The target is the transcriptional regulator MraZ from Pseudomonadota.

Target sequence: MSSLYLGCALCEVDAEGNVLLADTMARTLGLPAPEEPLFLSTHERDQCLVGYARSHLQEIRTRTERWRLADEDAGRDAQRHHERMRRLFGIVEVAPRSAQGLMLPAVMRHLGRIESMALIVGTGDRFEIWNPRIAVTHVDGRFRELASWQVMHRRTPRAGSRRLRPVRR

Starting minibinder sequence: MNFFDKFWLWMKRIDKRLGDDEKSDAVFRAIIDYGEDEEKLVEELSKYLTDEEIEEILAIIKQAREEEAQ

Predicted starting complex, target first:
Amino acid sequence: MSSLYLGCALCEVDAEGNVLLADTMARTLGLPAPEEPLFLSTHERDQCLVGYARSHLQEIRTRTERWRLADEDAGRDAQRHHERMRRLFGIVEVAPRSAQGLMLPAVMRHLGRIESMALIVGTGDRFEIWNPRIAVTHVDGRFRELASWQVMHRRTPRAGSRRLRPVRR
Amino acid sequence: MNFFDKFWLWMKRIDKRLGDDEKSDAVFRAIIDYGEDEEKLVEELSKYLTDEEIEEILAIIKQAREEEAQ
């Protein structure tokens, strides 16, 4: 069963690289239980990180084997397949979970240009982690609008709690 | 012009003028953290931005708040 990642969240990133993400928001985004490993890589085209569960690694492996066979059948060079495998499986880090949220290893924070804030965006079979400053200047206008809305309408929880206000009589 | 486009253009100008990712992140973080506290926001932005740049972003934030209330 593949994970389903949806929605978005604008999060703080602490000095240790933890994306501060409440358990309820993590579940809403589709992140698995903390015991299950999450993997981080870089996006092929955009300047962001990509995250996924182990099942997605198996899907990537299956897909790349299909491409390899198609290339072989067409008489194309195998060298690009080897480069693709290096990028897809070599540039991958495990993302530790902590009491504070999801920890971004230093190399991944560097590659994704993650500073003090992160925008997490579900994209179905994986999620993305963006520097929100990059997101609000992205070429895709709908994405800029999503990111800008999150930035301009953020509500910082008071006393560390978010609750529906009870109706008073 | 809607607030999304104003913010996009403003942020691009600030990034270019500052030329320093750490300063740009600090500016961006202040907007996120203090968008509802104008006094504190101005205090933090004054470390990096001109008065004109600060007035521009305050107007953009006001427009965004007005559109949210719709």

All structures and binding effects are computed rather than measured, with a model's score for the interface deciding each comparison.

The first candidate carries W8V. It scores below the starting design, which remains the reference. Trp8, in the binder's first helix, lies against the target's Thr137 and Arg144. With valine there, the model finds no reliable placement for the binder, so the contacts cannot show what causes the decline.

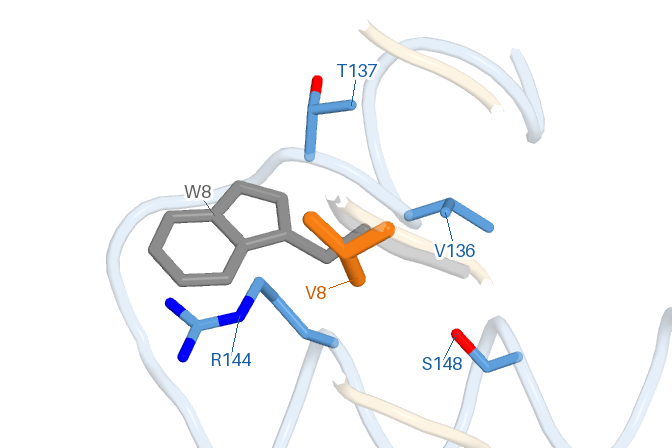
W8V beside target Val136, Thr137, Arg144 and Ser148, with the old side chain gray, the new one orange and target residues blue. Dashes in these pictures mark polar contacts in a single prediction; a bond that most other predictions lack is treated as absent in the text.

F4H/R29T/R65Y leaves predicted affinity about level and is not kept. His4 stays against the target's Glu145 and Trp149, as Phe4 does, and hydrogen-bonds to its Ser148. Thr29 retains a hydrogen bond to target Ser116 but gives up the Glu12 salt bridge and the Met117 contact. Tyr65 removes a positive charge near target Arg155, and binder Asp33 gains a salt bridge to Arg158. These gains and losses may cancel.

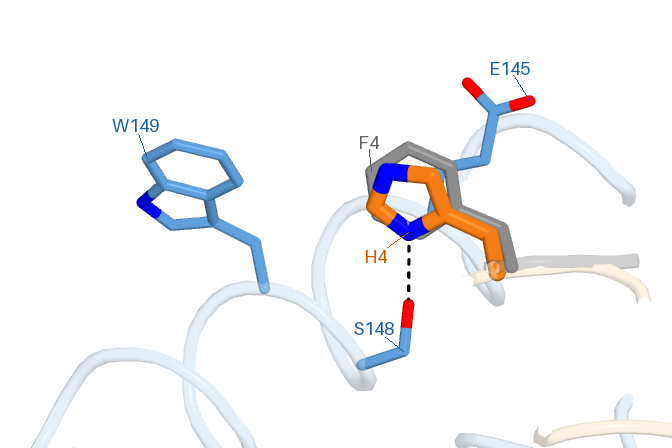
F4H with target Glu145, Ser148 and Trp149.

With I32V/E68R, predicted affinity rises, and this candidate becomes the reference. In helix 2, Val32 meets the same target residues as isoleucine: Leu10, Met117 and Arg154. In helix 4, Arg68 keeps contact with target His153 but loses the glutamate's packing against Trp149 and its salt bridge to Arg155. Binder Arg65 no longer lies near Arg155, which may relieve repulsion, though neither change can be credited alone.

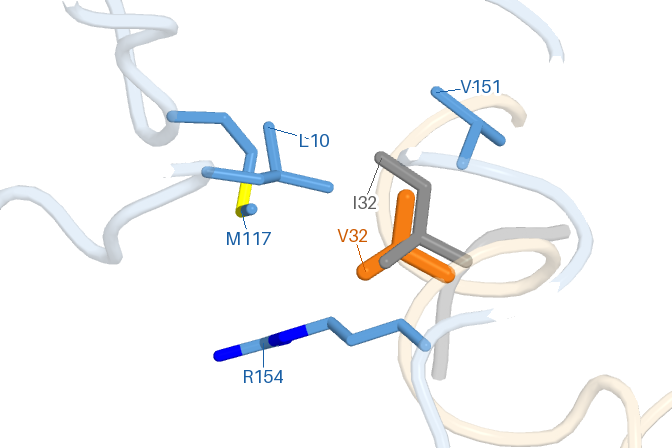
I32V among target Leu10, Met117, Val151 and Arg154.

The R29Y/V32I candidate is far inferior by the score. Tyr29 rests against the target's Glu115 and Met117 but cannot replace arginine's salt bridge to Glu12, and the restored Ile32 lacks valine's contact with target Leu10. The lost charge pair is a plausible contributor, although the earlier candidate containing Thr29 does without it at no net cost.

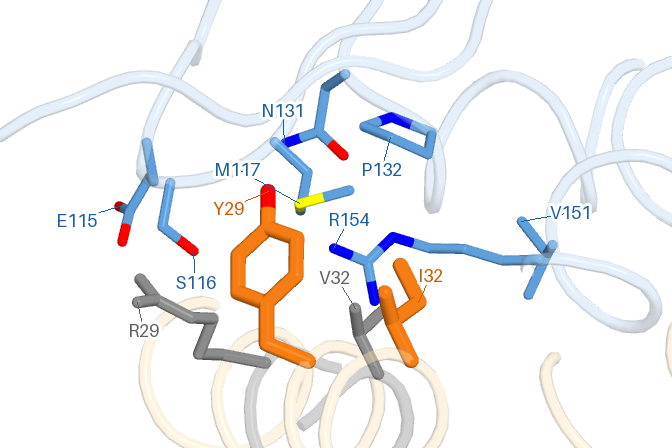
R29Y/V32I with nearby target residues, including Glu115, Met117 and Arg154.

F4W/A64Q is predicted to be very harmful. In the reference, Phe4 touches the target's Glu145 and Trp149, while Ala64 sits against its Met152 and forms a backbone hydrogen bond with His153. Both replacements are larger and might crowd the interface, but no dependable complex emerges to support that reading.

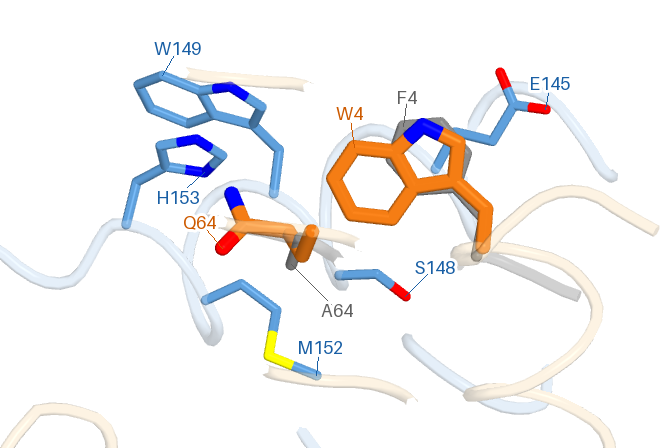
F4W/A64Q near target Glu145, Ser148, Trp149, Met152 and His153.

The single change D25L is expected to give a weaker binder. Asp25, in helix 2, hydrogen-bonds to both the backbone and the side chain of target Ser116. Leucine removes a negative charge beside the target's Glu115 but can make neither bond, and binder Met11 also loses its packing against Arg133 and Thr137. The aspartate's polar contacts appear to be worth the nearby repulsion.

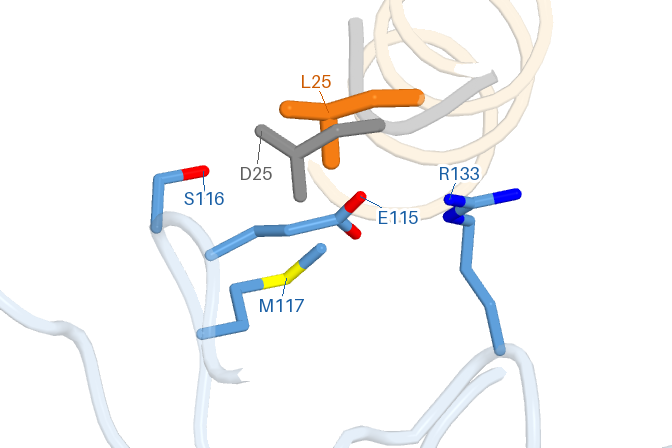
D25L alongside target Glu115, Ser116, Met117 and Arg133.

Predicted affinity falls with D21Y/D25Y. Position 21 exchanges salt bridges to the target's Arg113 and Arg133 for a hydrogen bond to its Asn131. Tyr25 still bonds to target Ser116 and also reaches the Met117 backbone, but binder Met11 and Lys12 lose touch with Thr137. The new hydrogen bonds seem not to repay the lost charge pairs and packing.

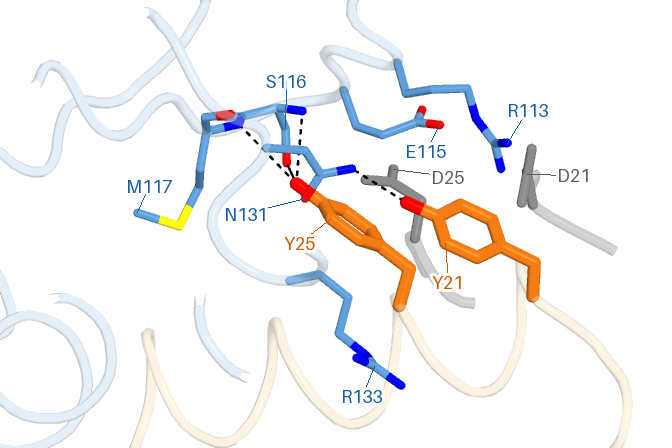
D21Y/D25Y with target Arg113, Glu115, Ser116, Met117, Asn131 and Arg133.

The next candidate, F7M/R29F, scores far below the reference. Phe7 normally covers a nonpolar patch formed by the target's Val136, Val151 and Met152, and Arg29 pairs with target Glu12. The candidate gives up both that ring and that charge. Its placement is too uncertain to show which loss matters more.

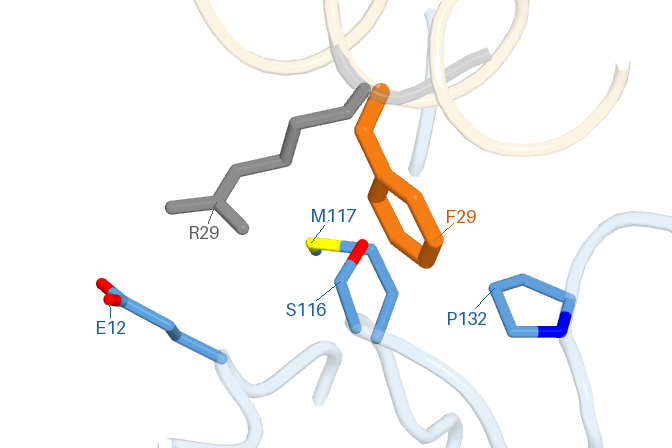
R29F laid onto the reference pose, near target Glu12, Ser116, Met117 and Pro132.

When R68W is made alone, predicted affinity falls steeply. Arg68 lies against target His153 near the end of helix 4. A rigid, uncharged indole may suit this spot less well than a flexible, charged side chain, but the model offers no trustworthy arrangement in which to check.

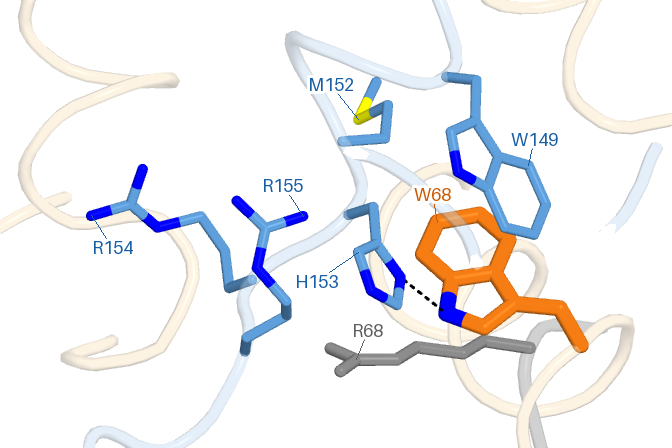
R68W with target Trp149, Met152, His153, Arg154 and Arg155.

D25M/R68T is expected to be a much weaker binder. Methionine lacks the carboxylate with which Asp25 bonds to target Ser116, and threonine has much less reach than the arginine that meets target His153. The bound position is again unresolved, so both explanations are tentative.

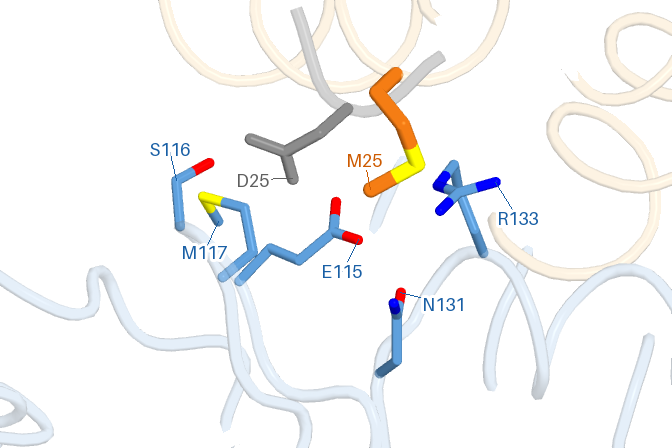
D25M laid onto the reference pose, with target residues including Glu115, Ser116 and Arg133.

By the score, M11Y/F28V is inferior to the reference. Tyr11 keeps methionine's contacts with the target's Arg133, Val136 and Thr137 and adds a hydrogen bond to Arg133. Val28 picks up target Met117 but no longer reaches Pro132 or Val136. Binder Phe3 and Lys12 also shed contacts, while Val32 and Ile60 gain some. Thinner packing at position 28 could be responsible, as could the added bulk at 11.

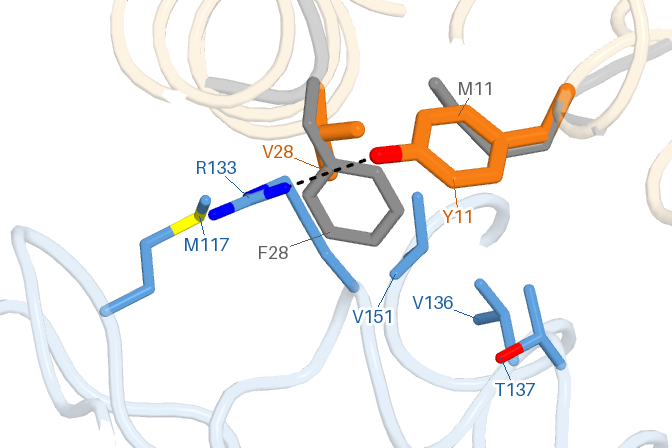
M11Y/F28V with the old binder laid onto the new pose, beside target Met117, Arg133, Val136, Thr137 and Val151.

W8A scores far above the reference and takes its place. Ala8 only grazes the target's Val136, Thr137 and Arg144, and binder Phe4 loses its contact with Trp149, so the contacts do not explain the gain. Removing the indole may let helix 1 settle more comfortably. Since valine at this position scores below tryptophan in the starting design, shrinking alone is not enough: alanine's strong preference for helices, which branched valine lacks, may also count.

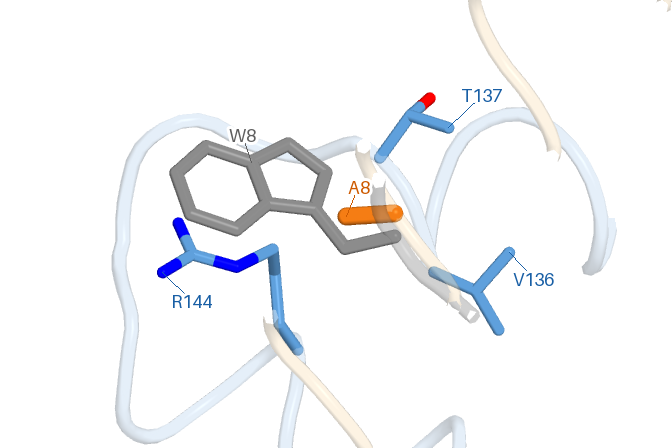
W8A facing target Val136, Thr137 and Arg144.

Together, F4A/F28L/I60V are predicted to be helpful, and all three pass into the new reference. Ala4 keeps contact with target Glu145 but leaves Arg144. Leu28 gives up target Val136 while holding Met117, Arg133, Val151 and, unlike the earlier valine, Pro132. Val60, like isoleucine, only brushes target Met152. Elsewhere, binder Phe7 gains contact with Ser148 and binder Arg29 hydrogen-bonds to Ser116. The smaller side chains may let their neighbors fit better, but their separate effects are unknown.

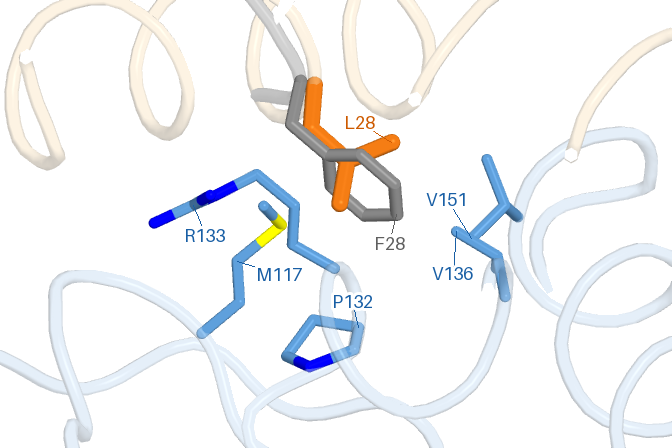
F28L among target Met117, Pro132, Arg133, Val136 and Val151.

M11D/R29L lowers predicted affinity sharply. Asp11 forms a salt bridge with target Arg133 in place of methionine's packing there and on Thr137. Meanwhile, binder Asp21 loses its bridges to Arg113 and Arg133, so the new charge pair may compete with an existing one. Leu29 keeps the contact with target Met117 but forfeits the polar links to Glu12 and Ser116. Either change could account for the drop.

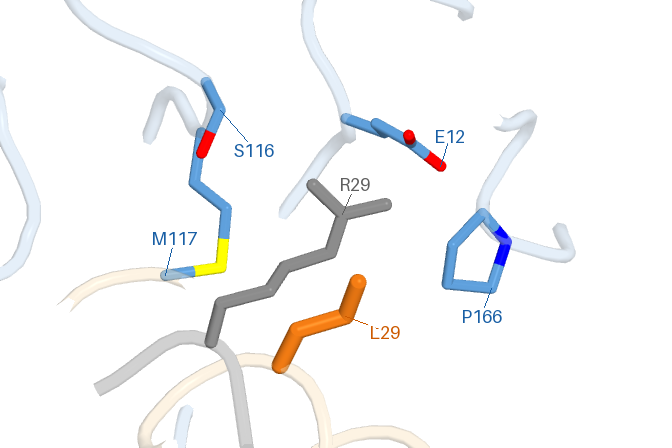
R29L near target Glu12, Ser116, Met117 and Pro166.

A candidate combining F3L/D25Q/R68Y scores below the reference. Phe3 lies across the target's Ser148, Trp149 and Met152, whereas Leu3 makes no lasting contact. Gln25 hydrogen-bonds to target Glu115 instead of Ser116. Tyr68 adds target Met152 to arginine's contacts with Trp149 and His153, but the losses at positions 3 and 25 probably outweigh any benefit.

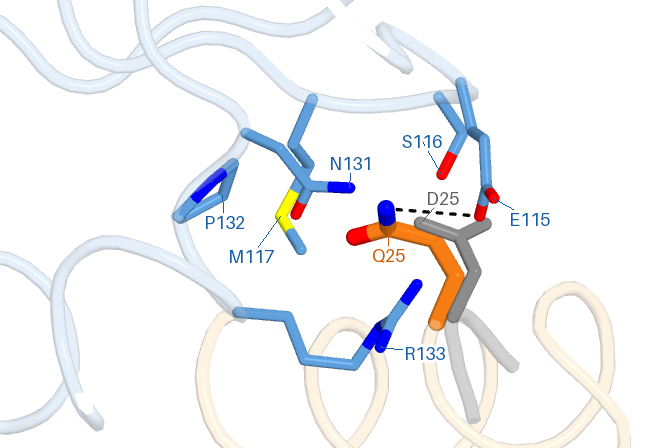
D25Q with surrounding target residues, including Glu115, Ser116 and Arg133.

A64F/R65L is predicted to be harmless but no improvement, so the reference stands. Phe64 extends alanine's contact with target Met152 to Trp149 and His153. Arg65 only skims His153, and Leu65 has no consistent partner. Here a wider set of contacts brings no clear gain in predicted affinity.

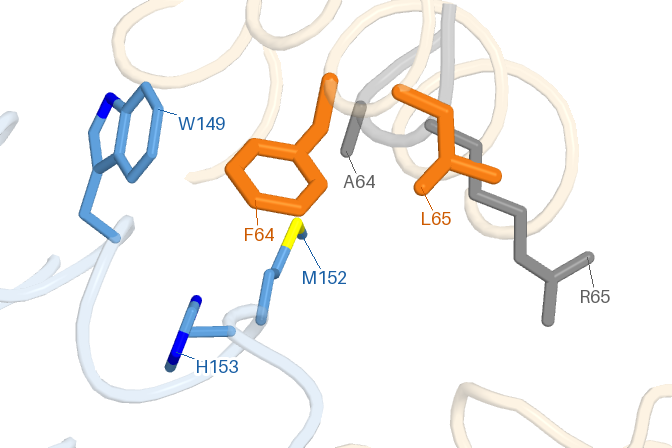
A64F/R65L beside target Trp149, Met152 and His153.

The best design overall carries F4A/W8A/F28L/I32V/I60V/E68R. It scores far above the starting design, and its interface is modelled with confidence.

Final sequence: MNFADKFALWMKRIDKRLGDDEKSDAVLRAIVDYGEDEEKLVEELSKYLTDEEIEEILAVIKQAREERAQ

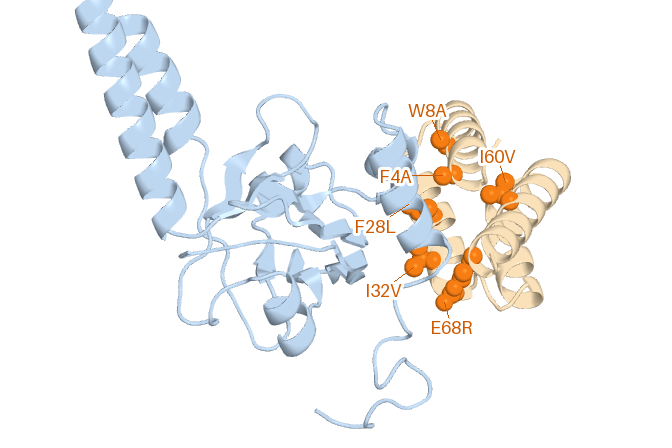
The whole final complex, with the target pale blue, the binder pale orange and the side chains that differ from the start as orange spheres.

Against MraZ, the predictions favor a nonpolar contact surface supported by specific polar pairs. On helix 1, the aromatic Phe3 and Phe7 together cover the target's Val136, Ser148, Trp149, Val151 and Met152, while Met11 lies along its Arg133 and Thr137. On helix 2, the moderately sized aliphatic Leu28 and Val32 fit around target Met117 and Val151. Acidic side chains at binder positions 15, 21 and 33 pair with the target's Arg133, Arg113 and Arg154. Binder Asp25 bonds to Ser116, and binder Arg29 reaches both Ser116 and Glu12.

The predictions also favor restraint in size, most clearly alanine at position 8. The smaller residues at 4, 28, 32 and 60 are supported only in combination with other changes. Single changes argue against valine or tryptophan at 8, leucine at 25 and tryptophan at 68, where arginine is preferred. With less certainty, the combined changes argue against any other replacement of Asp25, a hydrophobic residue at 29, and the loss of Phe3, Phe7, Met11 or Asp21.